The target is the beta subunit of C-glycoside deglycosidase from Microbacterium trichothecenolyticum. The binder, a 120-residue nanobody, is modelled against a site made almost entirely of loops.

Target sequence: MIPDRIIEQGTLRTDGPRAAVEVRLPWYRALPGSCIAGAELTIDGKTAPAESLRWEMNGAEFTFDELRTNIDEWWFPTDSAVLSGDLDIEADAEHEVTVGLTLYIPYIIISDTETLHIDEKNTKTMKAVAA

Starting nanobody sequence: QVQLQESGGGLVQPGGSLRLSCAASGFTIDDAYMYWVRQAPEKGLEWVSTIIFFLGMIYYKDSVKGRFTVSRDNAKNTLYLQMNSLKPEDAAQYYCAAVLERGRTIEIYRGQGTQVTVSS

The predicted pose of the binder on its target:
Amino acid sequence: MIPDRIIEQGTLRTDGPRAAVEVRLPWYRALPGSCIAGAELTIDGKTAPAESLRWEMNGAEFTFDELRTNIDEWWFPTDSAVLSGDLDIEADAEHEVTVGLTLYIPYIIISDTETLHIDEKNTKTMKAVAA
Amino acid sequence: QVQLQESGGGLVQPGGSLRLSCAASGFTIDDAYMYWVRQAPEKGLEWVSTIIFFLGMIYYKDSVKGRFTVSRDNAKNTLYLQMNSLKPEDAAQYYCAAVLERGRTIEIYRGQGTQVTVSS
């Protein structure tokens, strides 16, 4: 059900103090921003500070606090999003990238207070390209 | 046309058992997100169980765990709720519901319900 295809291969970028990678939705239906509960970006064992993370989709950039209340912008299975964070990595070098995603599936009720959430991690090695 | 028809409700004493049926047409229950919900007088709609056969996922409200069991008969395209050890607080109108994914949309269907009465 949850595909091993979160990280889009070959999409790691750096502009010095920040790193970015494209990610694909590991669910077969589109989700609004409010269902993108969280993410983690780890490169070569170093994890970007959570508050430094930015989520780009549909031509706009969001913090995760902004996503939490966004019911209007949707992430489609056919579209990549960009996850970025404060990580100083070397351009033109190979890096091990791990992305964690937490997603809510609001129409699948699993208790009186919870809907289904997906917690998945995906790891790929790729060369970083200077942005 | 999607239809859901509940049956099997009735009057039972505390500690008794009932089996509810939800006959579905217009879709296959294996392809849908299926639910049992209930509504008692003076209360809102209350979730009872989630059943997603194509994901192998079944969940129950804590207060009914161990007493209620869902099952199905694919040949009849029918979902069942076996209710054992019934308590007065289980008395309610019981509905089955389905969530269907149709292209880019979510469609929600619910039957008219079947009444469960538990009297001392």

The site comprises target loop residues Trp27 to Ala30, Ile71, Asp72, Trp74, Phe76 and Tyr107 to Asp112, plus Leu116 on a strand. It is largely aromatic and aliphatic, with charged residues such as Arg29 and Asp112 among them. The nanobody meets it with its three binding loops (CDR1, CDR2 and CDR3) and with framework residues Trp47 and Lys61. Numbering is sequential along each chain and follows no antibody scheme.

All structures and effects on binding described here are computed, not measured. Each round applies substitutions to the reference, the best design so far, which is initially the starting nanobody.

Round 1 combines Tyr33Leu in CDR1 with Arg104Tyr in CDR3, and predicted affinity decreases. In the reference, binder Tyr33 hydrogen-bonds to target Tyr28 and rests against Tyr107 and Ile108, while binder Arg104 lies on target Phe76. Leucine cannot make that hydrogen bond, but the variant has no reliable pose, and neither substitution can be blamed individually.

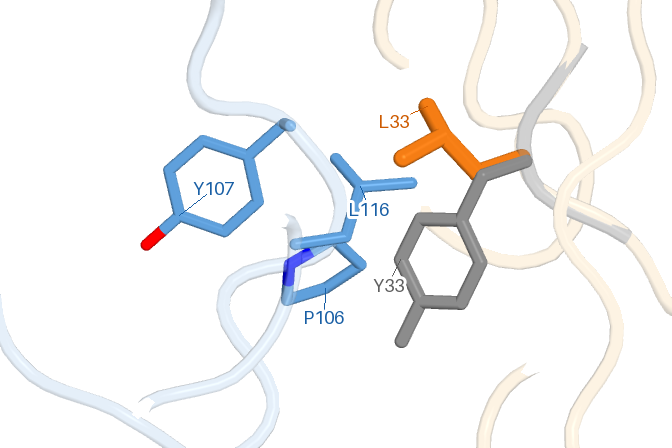
Tyr33Leu near target Pro106, Tyr107 and Leu116, with the old binder overlaid on the new pose, the old side chain gray, the new one orange and target residues blue. Here and below, any dashes link polar atoms that lie close in one sampled model; the text goes by what most predictions agree on, which may be fewer bonds.

Round 2 pairs Tyr33Leu with Met57Asp in CDR2 and is disfavored by the calculation. Binder Met57 normally touches target Leu116, a nonpolar neighbor that would probably suit a carboxylate poorly. The pose is again uncertain, and the loss of binder Tyr33 could equally be responsible.

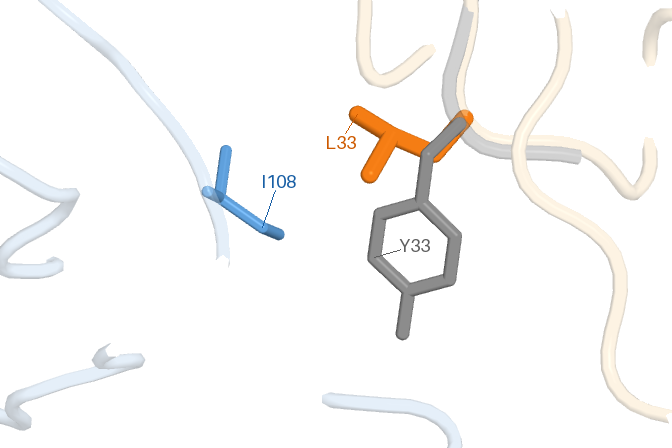
Tyr33Leu beside target Ile108, with the old binder overlaid on the new pose.

In round 3, Tyr59Phe in CDR2 is predicted to be neutral, and the reference stays. The tyrosine sits against target Ile110. Phenylalanine keeps the ring and drops the hydroxyl, so the hydroxyl seems to matter little, although the new contacts cannot be assigned with confidence.

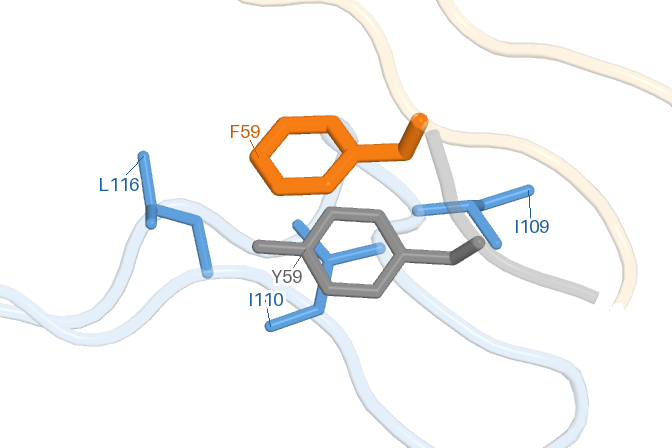
Tyr59Phe with target Ile109, Ile110 and Leu116.

Round 4 makes Tyr35Leu in CDR1, which is expected to reduce affinity. Unlike binder Tyr59, this tyrosine forms a hydrogen bond, to the backbone of target Tyr107. Leucine is shorter and has no polar group to offer, a plausible explanation even without a dependable model of the variant.

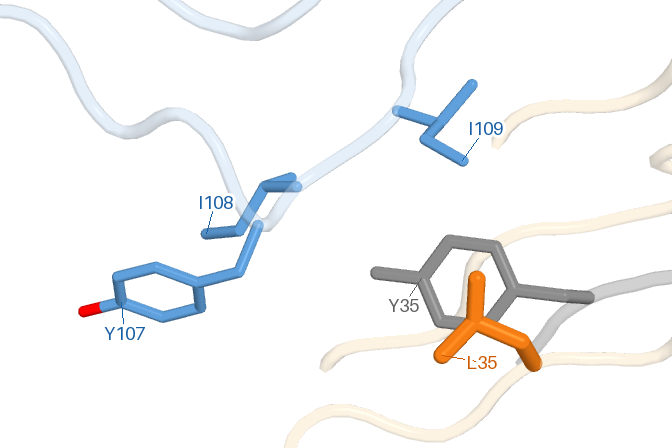
Tyr35Leu with target Tyr107, Ile108 and Ile109.

Round 5 introduces Gly103Asp and Thr105Ser in CDR3, and the modelled interface improves slightly. Neither original residue has a steady contact with the target. Afterward, binder Asp103 just grazes target Phe76 and the serine still has no steady partner, so the contacts do not explain the gain. Both substitutions enter the reference.

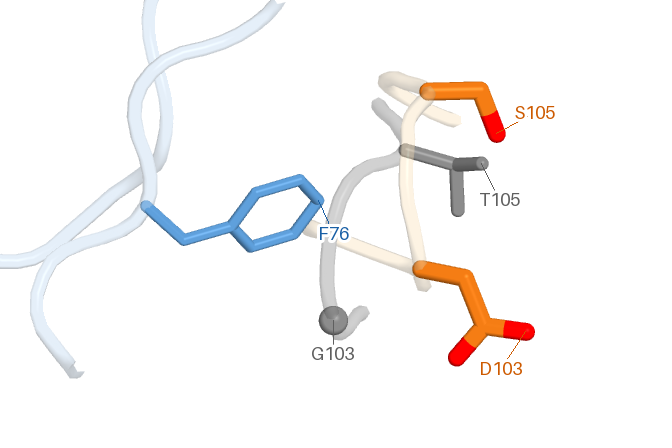
Gly103Asp and Thr105Ser with target Phe76, the old binder overlaid on the new pose.

Round 6 tests Phe54Ala in CDR2, and it is predicted to be deleterious. The phenylalanine lies against target Tyr28, and trimming it to a methyl group presumably sacrifices that aromatic packing. The variant cannot be placed reliably on the target.

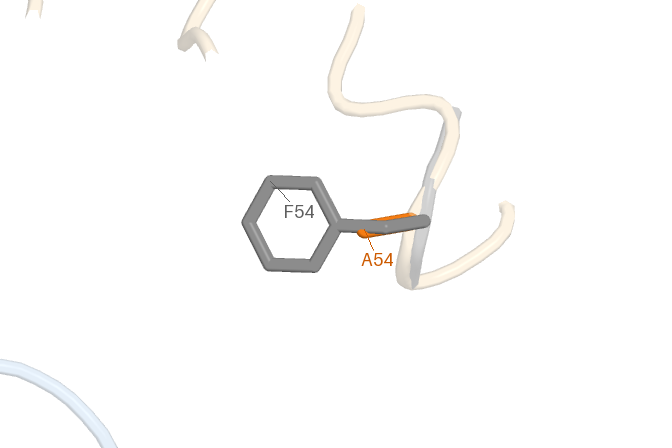
Phe54Ala, with the old binder overlaid on the new pose and no target residue close enough to draw.

With Glu101Trp in CDR3, round 7 sees predicted affinity decrease. Binder Glu101 rests against target Arg29 and hydrogen-bonds to the backbone of Ala30. Tryptophan adds bulk and removes a negative charge beside the arginine, but the pose is too uncertain to show whether either matters.

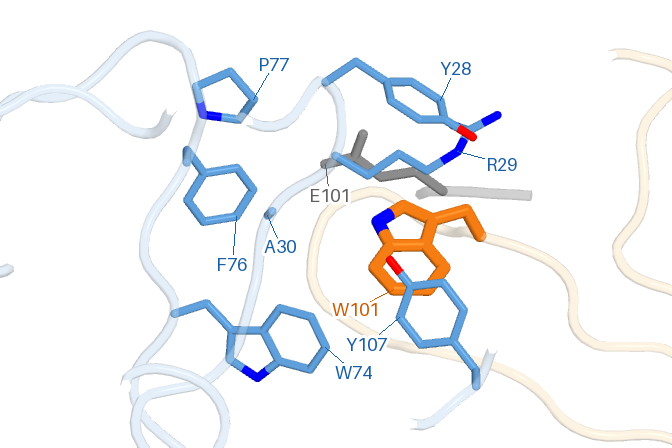
Glu101Trp among target residues including Arg29, Ala30, Trp74 and Tyr107.

Round 8 applies Phe54Ala and Glu101Trp together, and predicted affinity increases. Binder Trp101 keeps the glutamate's contacts with target Arg29 and the Ala30 backbone, and its broad ring also reaches target Trp74 and Tyr107. Binder Ala54 now only brushes target Tyr28.

Each substitution alone is disfavored against this same reference, so the benefit belongs to the pair. Perhaps removing one large ring lets the nanobody settle in a way that accommodates another. Both are carried forward.

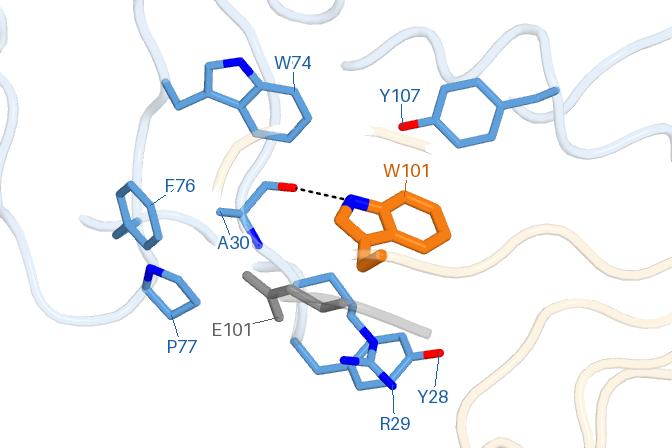
Glu101Trp with target Tyr28, Arg29, Ala30, Trp74, Phe76, Pro77 and Tyr107.

Round 9 brings Thr50Val and Ala54Val into CDR2, and the modelled interface deteriorates sharply. Binder Thr50 hydrogen-bonds to the backbone of target Ile109, and valine has nearly the same shape without the hydroxyl. Losing that bond is one likely cost, and a branched residue at position 54, beside target Tyr28, may be another. No trustworthy pose distinguishes them.

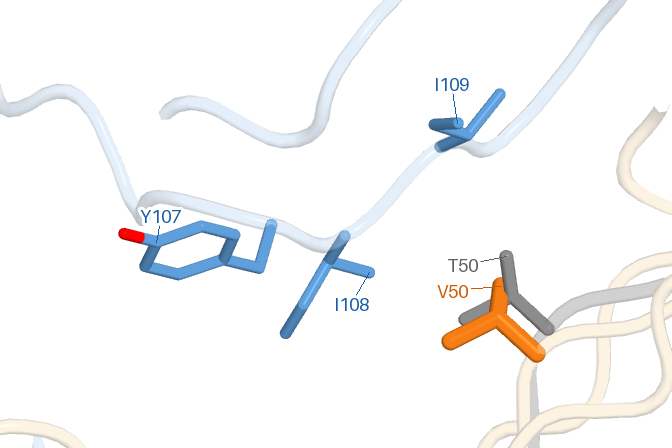
Thr50Val with target Tyr107, Ile108 and Ile109.

In round 10, Arg104Leu is strongly disfavored by the calculation. In the current reference, the arginine lies against target Trp74 and Php76's aromatic ring, where a flat, positively charged guanidinium group is well suited. The leucine's placement is unresolved, but the result suggests that hydrophobicity alone does not satisfy this patch.

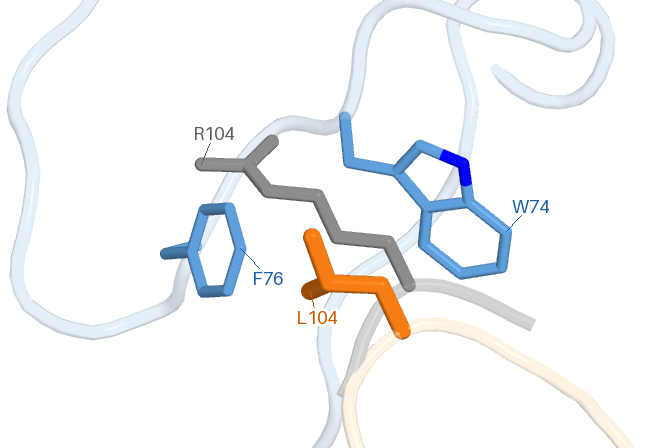
Arg104Leu with target Trp74 and Phe76.

Round 11 combines Trp101Phe with Asp103Ala, leaving predicted affinity about the same. Binder Phe101 still meets target Arg29 and Tyr107 but gives up Trp74 and the bond to the Ala30 backbone. Binder Ala103 lightly touches target Trp74 and Phe76.

Elsewhere, binder Val99 gains contact with target Tyr107, binder Tyr33 switches its hydrogen bond from target Trp27 to Tyr28, and binder Asp31 loses its backbone bond to target Arg29. Gains and losses may cancel, and the reference is kept.

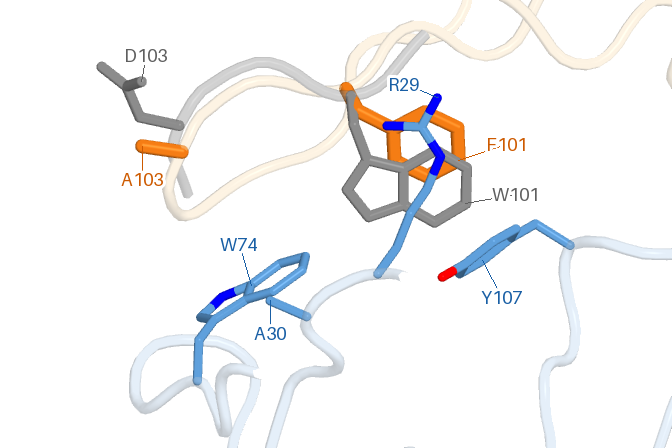
Trp101Phe and Asp103Ala with target Arg29, Ala30, Trp74 and Tyr107.

Round 12, Ile52Val with Tyr59Phe in CDR2, is expected to reduce affinity. Binder Phe59 preserves the contact with target Ile110. Binder Ile52, however, packs against target Ile108, whereas the shorter valine only skims Ile108 and Tyr28. Contacts also rearrange around binder Tyr33 and target Asp112. Since Tyr59Phe alone is neutral in an earlier reference, looser packing at position 52 is the likelier cause.

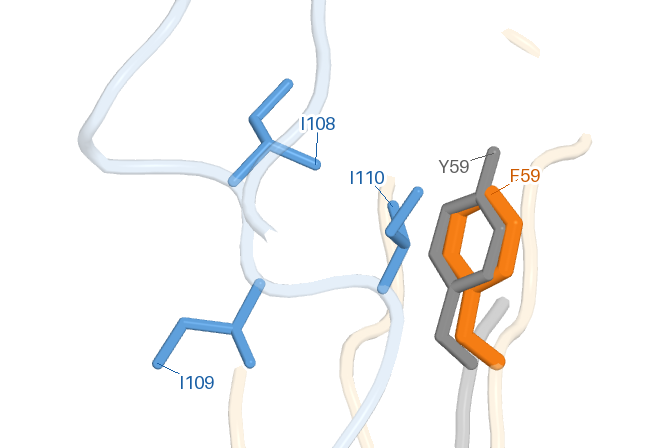
Tyr59Phe with target Ile108, Ile109 and Ile110.

Round 13 makes Met57Val, which is predicted to be neutral. By now the methionine only brushes target Trp27 and Leu116, and valine makes no steady contact. New packing of binder Tyr33 against target Trp27 and Arg29, and of binder Ala54 against target Tyr28, may offset this small loss. The reference retains methionine.

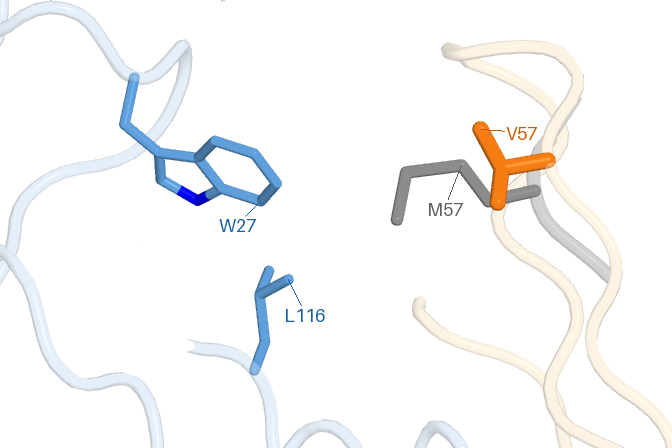
Met57Val with target Trp27 and Leu116.

Round 14 joins Tyr35His to Arg104Ile, and predicted affinity decreases greatly. Histidine may be too short to reproduce the tyrosine's bond to the target Tyr107 backbone, while isoleucine resembles the leucine already tried against target Trp74 and Phe76. The pose is unreliable, and either substitution or both could be responsible.

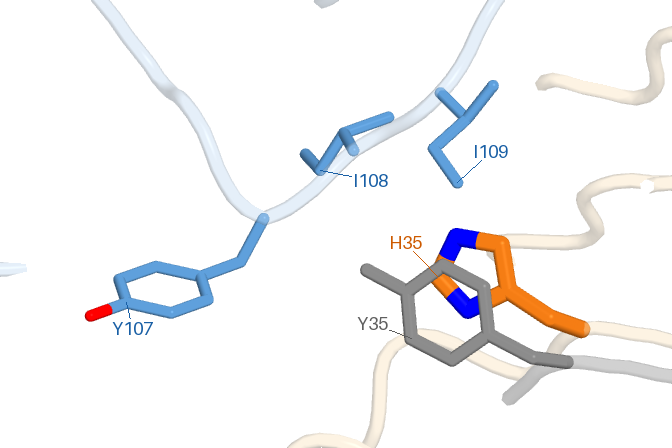
Tyr35His with target Tyr107, Ile108 and Ile109.

In round 15, Arg104His is predicted to be deleterious. Histidine keeps the arginine's contacts with target Trp74 and Phe76, although binder Tyr33 loses its packing against target Tyr107. The penalty is milder than with leucine, suggesting that a flat, polar ring partly replaces arginine despite being shorter and usually uncharged.

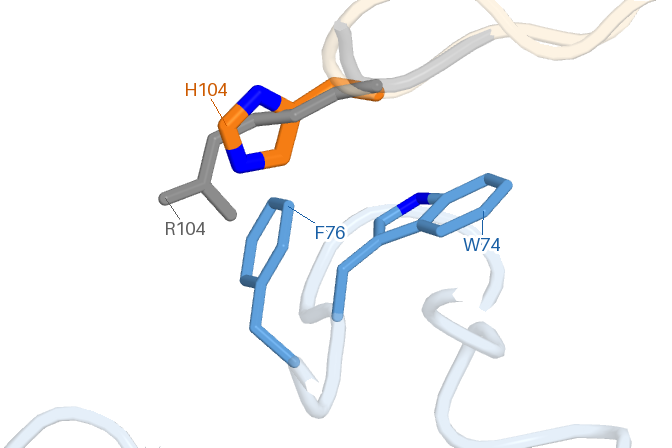
Arg104His with target Trp74 and Phe76.

Round 16 introduces Leu55Met in CDR2 and is slightly favored by the calculation. Methionine retains the leucine's contacts with target Trp27 and Tyr28 and also reaches target Met1. Binder Tyr33 gains packing against target Trp27, and binder Ile52 against Trp27 and Tyr28, while binder Trp101 loses target Tyr107. A flexible, unbranched chain may let its neighbors fit more closely. This design becomes the reference.

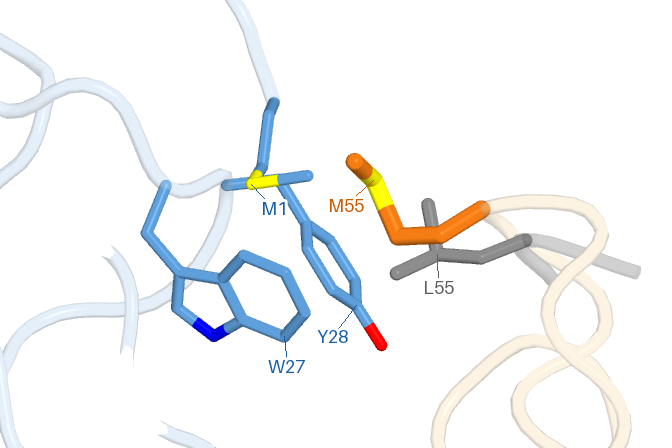
Leu55Met with target Met1, Trp27 and Tyr28.

Round 17 makes Trp101Val, which is expected to enhance affinity greatly. In this reference the tryptophan packs only against target Arg29, and valine maintains that contact with much less bulk. Meanwhile, binder Asp31 in CDR1 gains a salt bridge to the same arginine. One reading is that the large ring, having lost its aromatic partners, now hinders that charge pairing. Valine is carried forward.

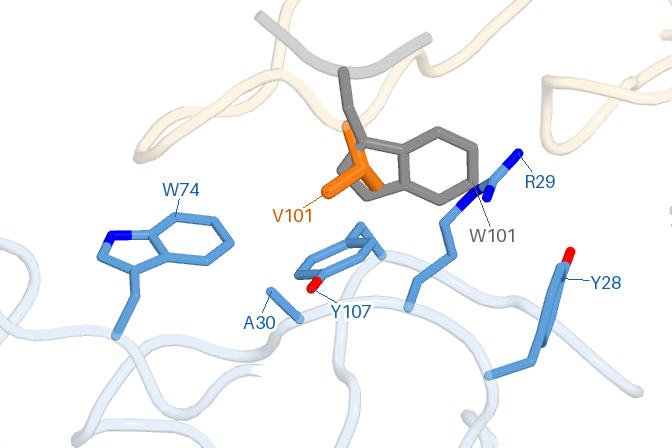
Trp101Val with target Tyr28, Arg29, Ala30, Trp74 and Tyr107.

The round 17 design is the best overall, with predicted affinity far above that of the start and a confidently modelled interface. Relative to the start, it carries Phe54Ala, Leu55Met, Glu101Val, Gly103Asp and Thr105Ser.

Final nanobody sequence: QVQLQESGGGLVQPGGSLRLSCAASGFTIDDAYMYWVRQAPEKGLEWVSTIIFAMGMIYYKDSVKGRFTVSRDNAKNTLYLQMNSLKPEDAAQYYCAAVLVRDRSIEIYRGQGTQVTVSS

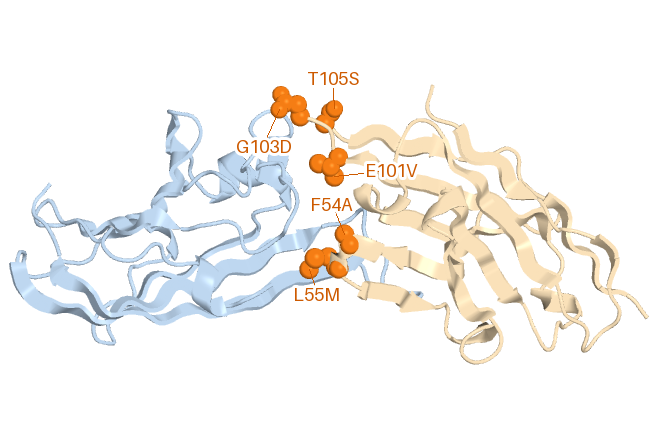
The whole final complex, with the target pale blue, the binder pale orange and the side chains that differ from the start as orange spheres.

For this target, the predictions favor nonpolar packing supported by well-placed polar groups. Along the target's Tyr107 to Asp112 loop, binder Tyr35 and Thr50 supply hydroxyls for bonds to the backbone, binder Tyr33, Trp47, Ile52 and Tyr59 provide aromatic or sizeable aliphatic surfaces, and binder Lys61 pairs with target Asp112. Target Trp27 and Tyr28 are covered by binder Tyr33, Ile52 and a flexible Met55, with a small Ala54 against Tyr28. At target Arg29, the favored arrangement is a compact valine at binder position 101 with an acidic Asp31. Against target Trp74 and Phe76, arginine is the best residue tried at binder position 104.

The calculations most clearly disfavor an aliphatic residue at binder position 104 or leucine at 35. Designs that remove Tyr33, lose the Thr50 hydroxyl or shorten Ile52 also fare worse, though each carries a second substitution. Valine at 57 and phenylalanine at 59 are each tolerated. Size at positions 54 and 101 is best judged jointly, since the predicted effect of changing one depends on the other.